# Side-chain replacements in a minibinder against an ATP-binding cassette domain-containing protein

The target was an ATP-binding cassette domain-containing protein.

Target sequence: MLHPHDLHGRGRGDCRRPARRCDRRPGGPDGLFRGGGMSTLDVRDIRASHGQLVAAQGISFRVEAGRMLFLAGANGAGKTTLLRTIAGDHRQDGGTIRLSGVNVTDMPAHMRARAGLSLVPEGRRLFPQMTVRENLQLGASTSREGPWSVEAIYDAFPNLEKLDRSPAGKLSGGEQQAVAIGRALMGDPVAIMLDEVSLGLSPAAVELAYQALRKVRDAGIALLVVEQDLTRALACADELIVMCEGREMLRSLPGETTLDALVSASLGHGKNEEVAA

Starting binder sequence: MTEKFKELLEEIKKDLPEDAEDYEIADKIYEYINKYFAENPEPTDPEERAKEAKDLLRFLKRYL

Structure prediction before any mutation:
């Protein structure tokens, strides 16, 4: 599963290495050694409000291709508004958003989707009268070219193939979540943001959804995952950020933090207790 | 039909504040499309239903 375009970039130095393979194209390994600017999703100093609630107070992060960044925190921390702001569904008050190096900050949501940014919203938002295949096909409306077809979705999510002609409303919550992820993939994204993946799901359904997300990550897609469940964030993330009241309170790798530290950060504690840097 | 779409658009506009945020608009579009398909179970051909859903969604997004 790779980008359909190994685009341009004829330069020199092709004799030493197959530069056009993955050295500098889809932001893969080349993006990592070019320093700082090669993240698939780059969010800098995002500021946004929802009514009188400040949802983001200068939030910055990067999500690399093939990585899963968790954005955790309690309800009211600003997570959903932040995702909608990045998606172009909510007005931002400042900051910049880049997708594969392209500044999308001033693009409306449908143009960010055409640039390769997909959002799986809370509540999945499937059309329950339509079949699984029909819901998936709605995602292709971005007109992007790429490797994701209904067949590729069923390859990544094999349990859905048996449900191809089933109305989405008759699916379990876990199956509906997989269809929602598949619909986002049908747009051939480079980055997917997911809001409340585990909401309303049984533990078994959550595990299936995350198995699917790991396959998507392994296909090279950058994932930004919003979860309230700090135990889930700690167990599944490649990197995590805890927000409280629109601010980053903690940023860590899962092996370098504890559940207690995450809980404390989600409540706005920890930063005011250190005695020395 | 275009007339049914226009009627649905007007119903949604009555249900939205004039300064609704994009997510509020998206929520209403989703809600009303579901109601439309529940109230109009025909045609049953999957391809025709998918086309109508796409057309309706595109129409509502354009005018909301």

All structures and binding effects described here were computed, not measured.

## 1. N34V

Binder N34, in helix 2, was replaced by valine. It had no assignable contacts, because the starting design lacked a well-defined position on the target. Binding was evaluated for N34V, which was predicted to neither help nor hurt. The variant also lacked a defined position, and the starting design remained the parent, the best design so far and the basis for the next variant.

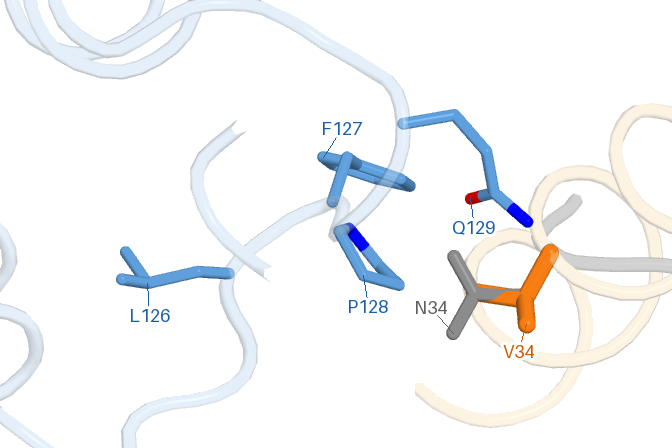
Binder replacement N34V near target L126, F127, P128 and Q129, with the old side chain in gray, the new one in orange and target residues in blue. Only one of the repeated predictions is pictured each time, with dashes for its possible hydrogen bonds; the text goes by what most predictions agree on, which may be fewer bonds.

## 2. D22L, Y23N and P46L

This variant combined D22L and Y23N in helix 2 with P46L in helix 3, none at a site with established contacts. Against the parent, the computed outcome was negative for binding. With neither design reliably docked, contacts could not explain the decline, and the replacements were dropped.

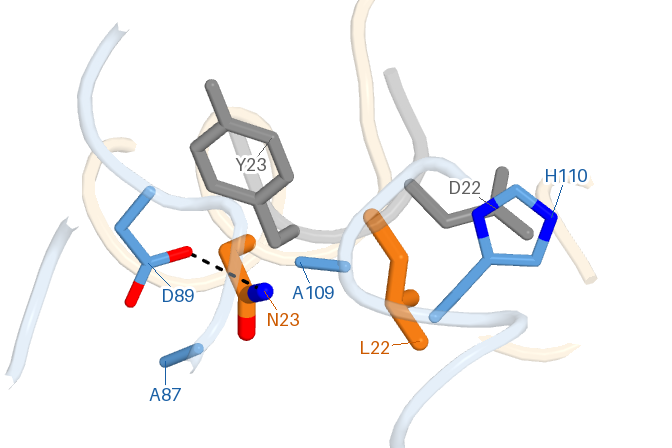
Y23N and D22L in superimposed designs, near target A87, D89, A109 and H110.

## 3. Y63K

Y63, in the binder's C-terminal loop and without a known target partner, became lysine. Relative to the parent, Y63K seemed to leave predicted complex formation unaffected. The binding mode stayed unresolved, and the parent was retained.

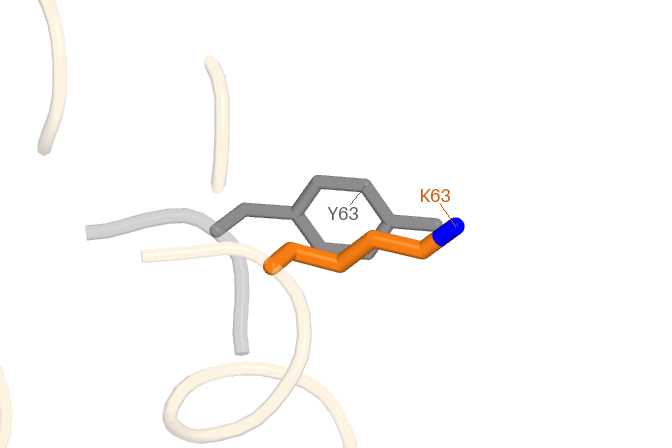
Y63K, with no target residue near enough to be drawn.

## 4. D22H and K54A

D22H removed an acid from helix 2 and K54A a base from helix 3, both without assignable contacts. The variant showed essentially unchanged predicted binding. It had no settled placement on the target either, and neither replacement was kept.

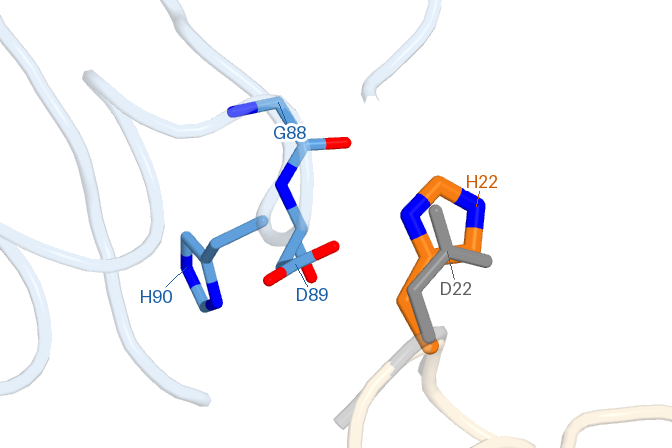
D22H near target G88, D89 and H90.

## 5. Y23W, A50L and Y63K

Y23W in helix 2 and A50L in helix 3 were combined with Y63K in the terminal loop. The original residues had no defined partners. In the predictions, this variant seemed to bind more strongly than the parent, and it became the new parent.

A defined complex emerged. Binder W23 lay against target R84 and formed a backbone hydrogen bond to target R125, while binder L50 met target E134, Q137 and L138. Binder K63 made no consistent contact. Since Y63K alone had been neutral, the larger hydrophobic side chains plausibly anchored the two helices, although neither was tested separately.

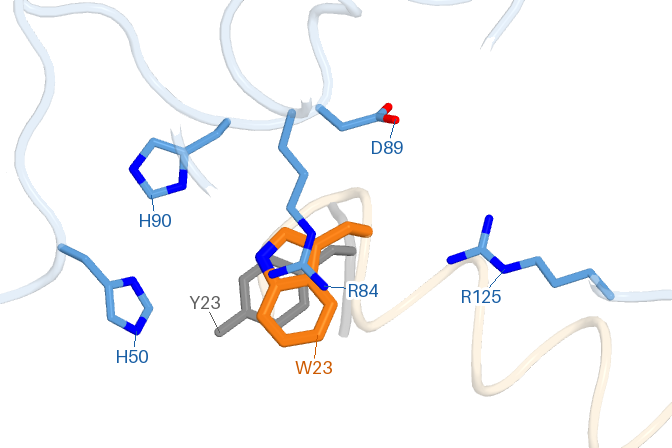
Y23W among target H50, R84, D89, H90 and R125.

## 6. Y30N and F37Y

Y30N and F37Y both altered helix 2. Binder Y30 had rested on target R125 and F127, whereas binder F37 had no persistent partner. Binding was evaluated for the pair, which was predicted to hurt it severely. The binder no longer docked reliably, and the variant was rejected. Loss of the ring at position 30 was the likelier cause, since asparagine offers much less packing surface, but F37Y may have contributed.

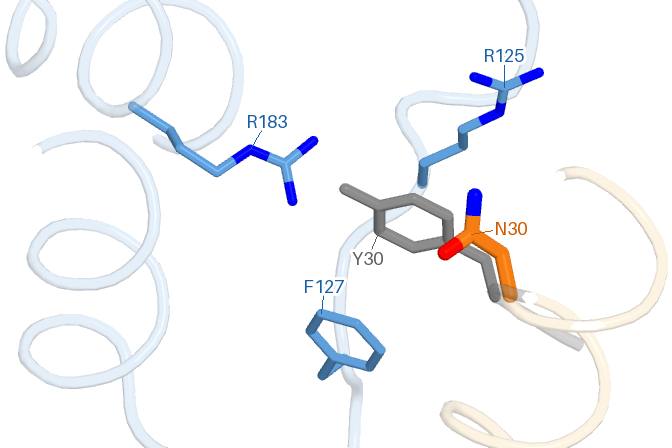
Y30N in superimposed designs, near target R125, F127 and R183.

## 7. Y30Q and K54A

Y30Q replaced the same tyrosine, and K54A shortened a helix 3 side chain that had touched target L138. Against the parent, the computed outcome was strongly negative for binding. No dependable complex remained, and both replacements were discarded. Glutamine reaches farther than asparagine but probably could not reproduce the flat aromatic face presented to target R125 and F127. The effect of K54A could not be separated.

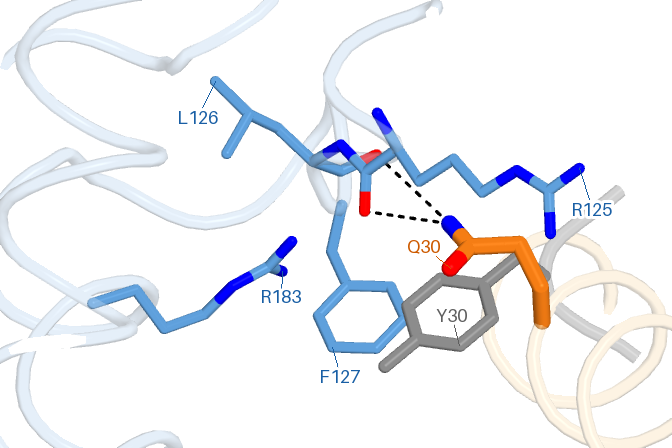
Y30Q near target R125, L126, F127 and R183.

## 8. R62Y

R62, a terminal-loop residue of the binder with no lasting target contact, became tyrosine. Relative to the parent, R62Y seemed to greatly favor predicted complex formation, and it was carried forward.

The new ring settled against target F127. Binder Y30 gained packing with target L126 and a hydrogen bond to its backbone, and binder W23 reached target H50. The hydrogen bond from W23 to target R125 disappeared, as did packing of binder N34 on target F127 and binder K54 on target L138. Tyrosine probably helped enclose F127, a nonpolar surface better matched by a ring than by a charged arginine.

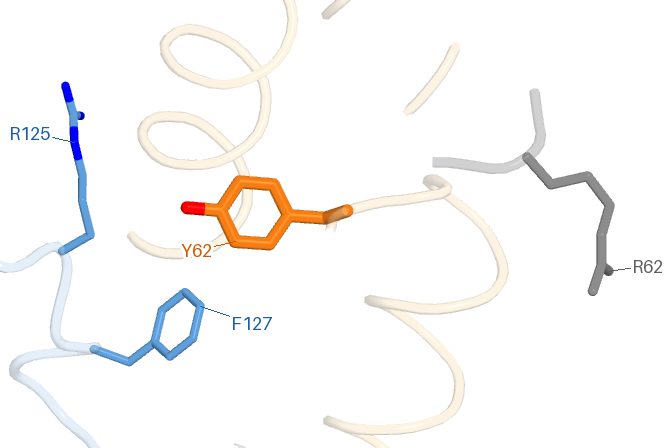
R62Y in superimposed designs, beside target R125 and F127.

## 9. Y30E

Binder Y30, which now contacted target R125, L126 and F127 and hydrogen-bonded to the L126 backbone, was replaced by glutamate. The Y30E variant showed sharply reduced predicted binding and was not kept. Its position on the target became indeterminate. This single replacement tied the loss to position 30 and suggested that a negative charge, even near target R125, could not compensate for the tyrosine's packing and hydrogen bond.

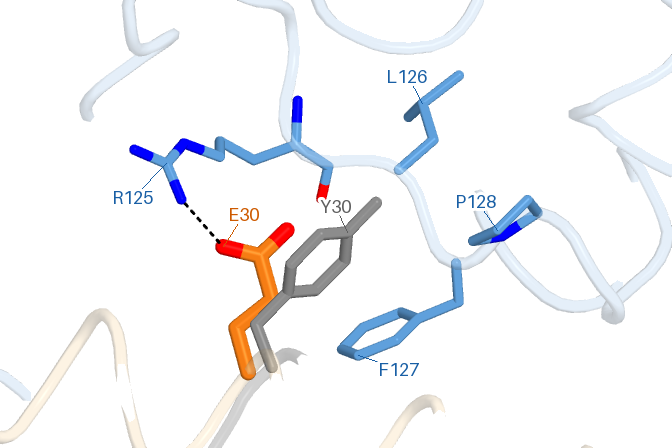
Y30E beside target R125, L126, F127 and P128.

## 10. K63L

K63L replaced a terminal-loop lysine that formed a salt bridge with target D89 and lay along target A109, H110 and A113. In the predictions, the variant seemed to bind far less strongly than the parent, which was retained.

Leucine touched target H110 and S141 but could not form the salt bridge. Binder L57 and Y62 also lost target F127, and binder A53 lost target L138. The charge pair may therefore have held the binder's tail in a position that supported the neighboring hydrophobic contacts.

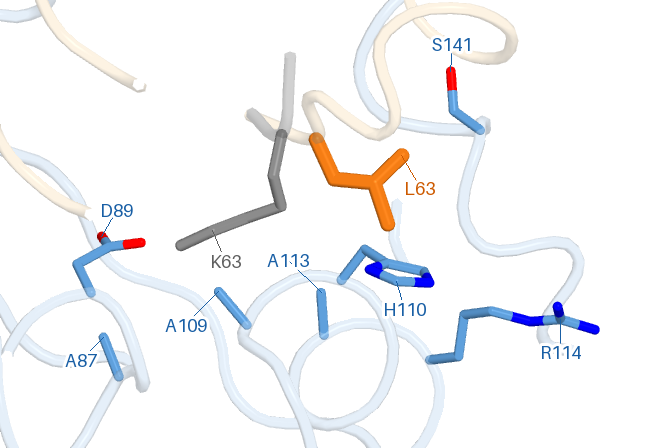
K63L with target residues including D89, A109, H110, A113 and S141.

## 11. E21Q, R49F and L64F

E21Q altered a loop residue hydrogen-bonded to target H90. R49F removed a helix 3 arginine that paired with target E134 and hydrogen-bonded to the target Q129 backbone. L64F enlarged the terminal residue, which contacted target F127, L138 and R183. Binding was evaluated for the combination, which was predicted to hurt it greatly, and the parent stood.

Binder Q21 hydrogen-bonded to the target R91 backbone, and binder F64 kept the leucine's partners while adding target G139. Binder F49, however, only grazed target M130. Binder A53 lost target M130 and L138, and binder Y62 lost target F127. Removing the arginine's polar interactions was a plausible cause, though the bulkier F64 could also have displaced its neighbors.

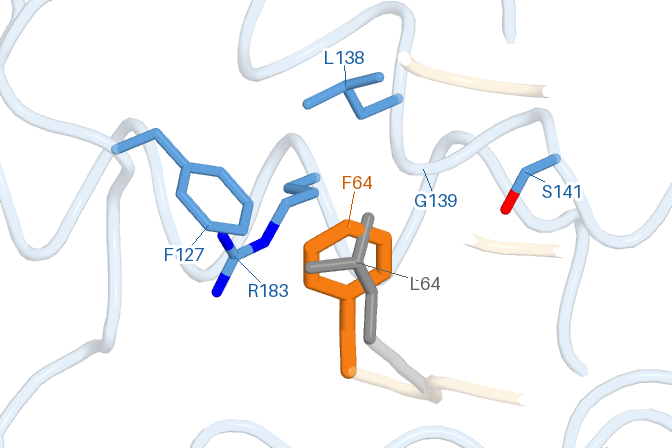
L64F near target F127, L138, G139, S141 and R183.

## 12. A26Q and N34V

A26Q and N34V were made in helix 2, where A26 had no regular partner and N34 touched target P128. Against the parent, the computed outcome was positive for binding, and both replacements were carried forward.

Binder V34 retained the P128 contact and formed a backbone hydrogen bond to target Q129, which binder F37 now also touched. Binder Q26 made no stable contact, binder K63 lost target A113, and binder L64 lost target F127. Valine may have fitted the nonpolar proline ring better, an advantage perhaps unavailable in the undocked design of variant 1. Because A26Q accompanied it, neither replacement could be credited alone.

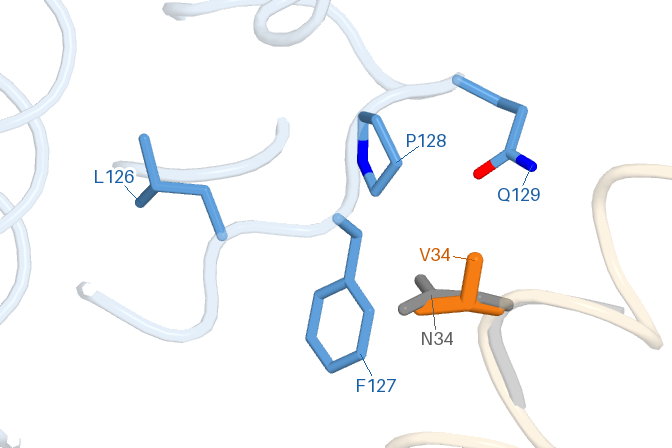
N34V beside target L126, F127, P128 and Q129.

## 13. V34I and K54Y

V34I enlarged the helix 2 residue engaging target P128 and Q129, and K54Y replaced a helix 3 lysine that only brushed target Q137 and L138. Relative to the parent, the pair seemed to disfavor predicted complex formation and was dropped. Binder I34 preserved the valine's interactions and added target F127, while binder Y54 reached target S141. These added contacts did not explain the decline.

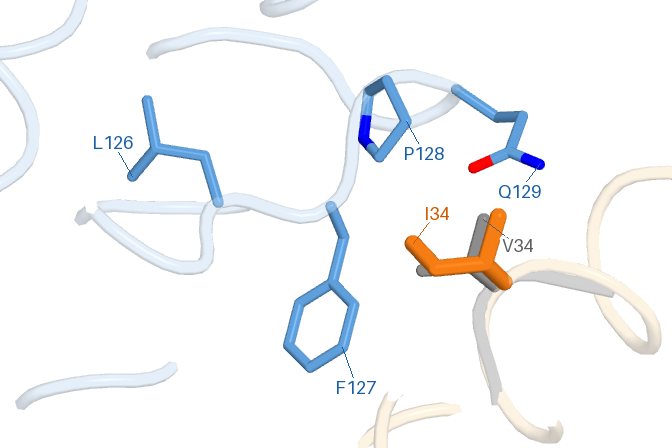
V34I next to target L126, F127, P128 and Q129.

## 14. Y30F and A53S

Y30F removed the hydroxyl from the helix 2 tyrosine lying on target R125, L126 and F127. A53S added one to a helix 3 alanine touching target M130 and L138. The variant showed greatly reduced predicted binding and was rejected.

Binder F30 kept the ring contacts but lacked the hydrogen bond to the L126 backbone, and binder S53 retained only M130. The binder shifted: its F37 reached target F127, its W23 left target H50, and its R49 lost the bond to target Q129. Either the missing tyrosine hydrogen bond or a polar serine on a hydrophobic patch could have been responsible.

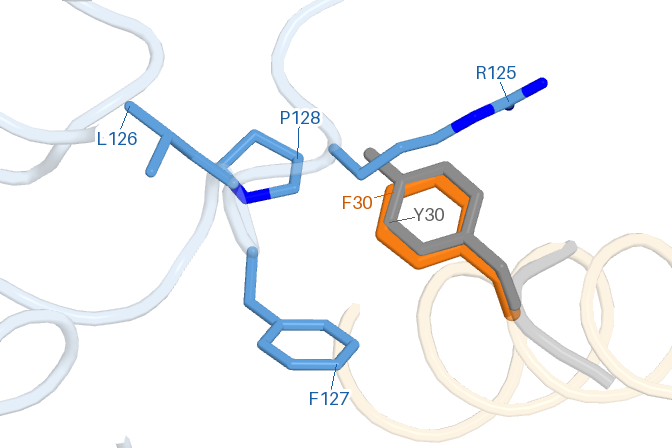
Y30F beside target R125, L126, F127 and P128.

## 15. E21R, R49F and L57I

E21R reversed the charge of a loop residue in marginal contact with target H90 and R91. In helix 3, R49F removed the partner of target Q129 and E134, and L57I reshaped a side chain lying against target F127 and L138. In the predictions, the variant seemed to bind much less strongly than the parent and was discarded.

No clear binding mode survived. Both variants containing R49F had fared very poorly, which was consistent with a need for arginine there, but each carried other replacements.

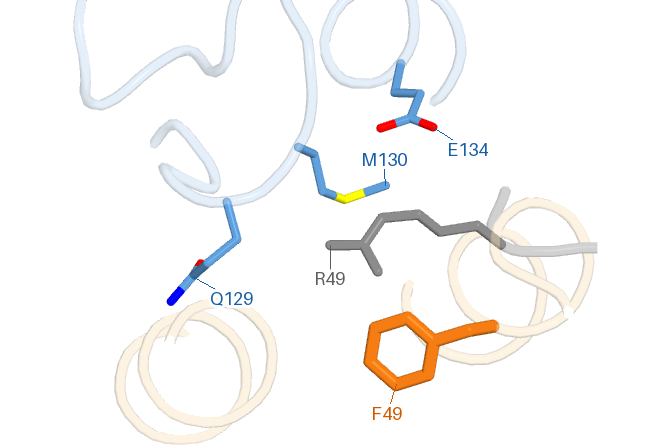
R49F in superimposed designs, near target Q129, M130 and E134.

## 16. L50F, A53Y and L64H

L50F and A53Y in helix 3 were combined with terminal L64H. All three original residues touched target L138, with L50 also meeting target Q137, A53 target M130, and L64 target R183. Binding was evaluated for the combination, which was predicted to hurt it, so the parent was retained.

Binder F50 contacted target M130 and L138, binder Y53 had no steady partner, and binder H64 barely reached target T142. The binder moved, bringing its D19 and E21 into new interactions with the target H90–R91 segment. Its W23 left target H50, and its R49 and K63 salt bridges broke. The larger rings probably could not fit around L138 in the parent's orientation.

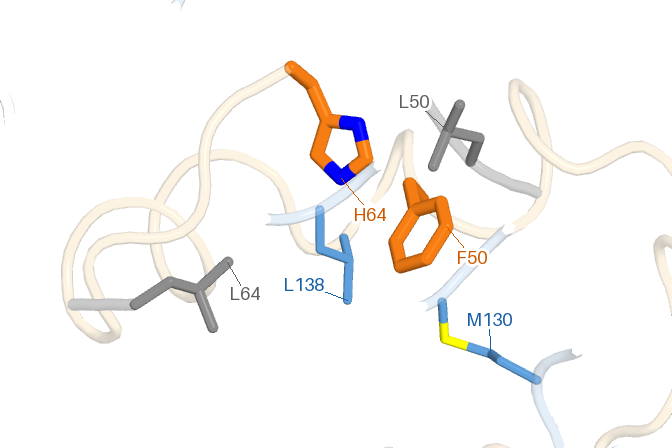
L64H and L50F in superimposed designs, near target M130 and L138.

## Final design and target preferences

The best design was variant 12, which carried Y23W, A26Q, N34V, A50L, R62Y and Y63K. It had a well-defined modelled interface and was predicted to bind far better than the starting design.

Final binder sequence: MTEKFKELLEEIKKDLPEDAEDWEIQDKIYEYIVKYFAENPEPTDPEERLKEAKDLLRFLKYKL

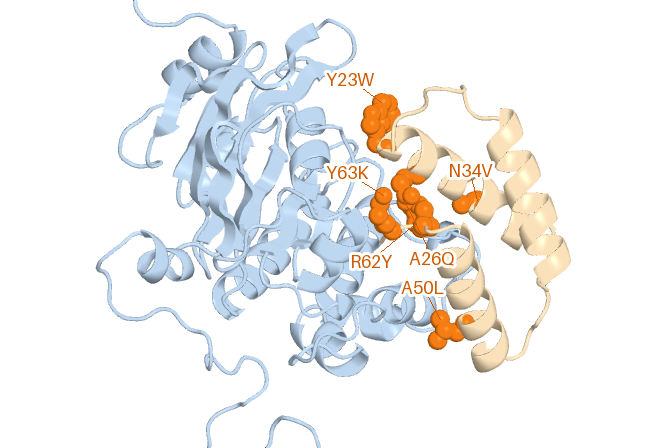
The final complex, with the target in pale blue, the binder in pale orange and side chains that differ from the start as orange spheres.

The predictions favored a binder that surrounded target F127 and L138 with aromatic and aliphatic side chains. Binder Y30, I33, L57 and Y62 covered F127, and single replacements supported both tyrosines, with Y30 also hydrogen-bonding to the target L126 backbone. Binder L50, L57, L64 and the small A53 covered L138. Binder V34 and F37 followed the target loop from P128 to M130, while the large ring of binder W23 lay among target H50, R84, D89 and H90.

Complementary charges completed the modelled interface: binder K63 with target D89, binder R49 with target E134, and binder D27 with target R125. Of these, only K63 was tested alone in the docked binder. The predictions argued against replacing Y30 or exchanging K63 for leucine. Less directly, they disfavored phenylalanine at binder position 49, serine at 53, and bulkier rings around target L138.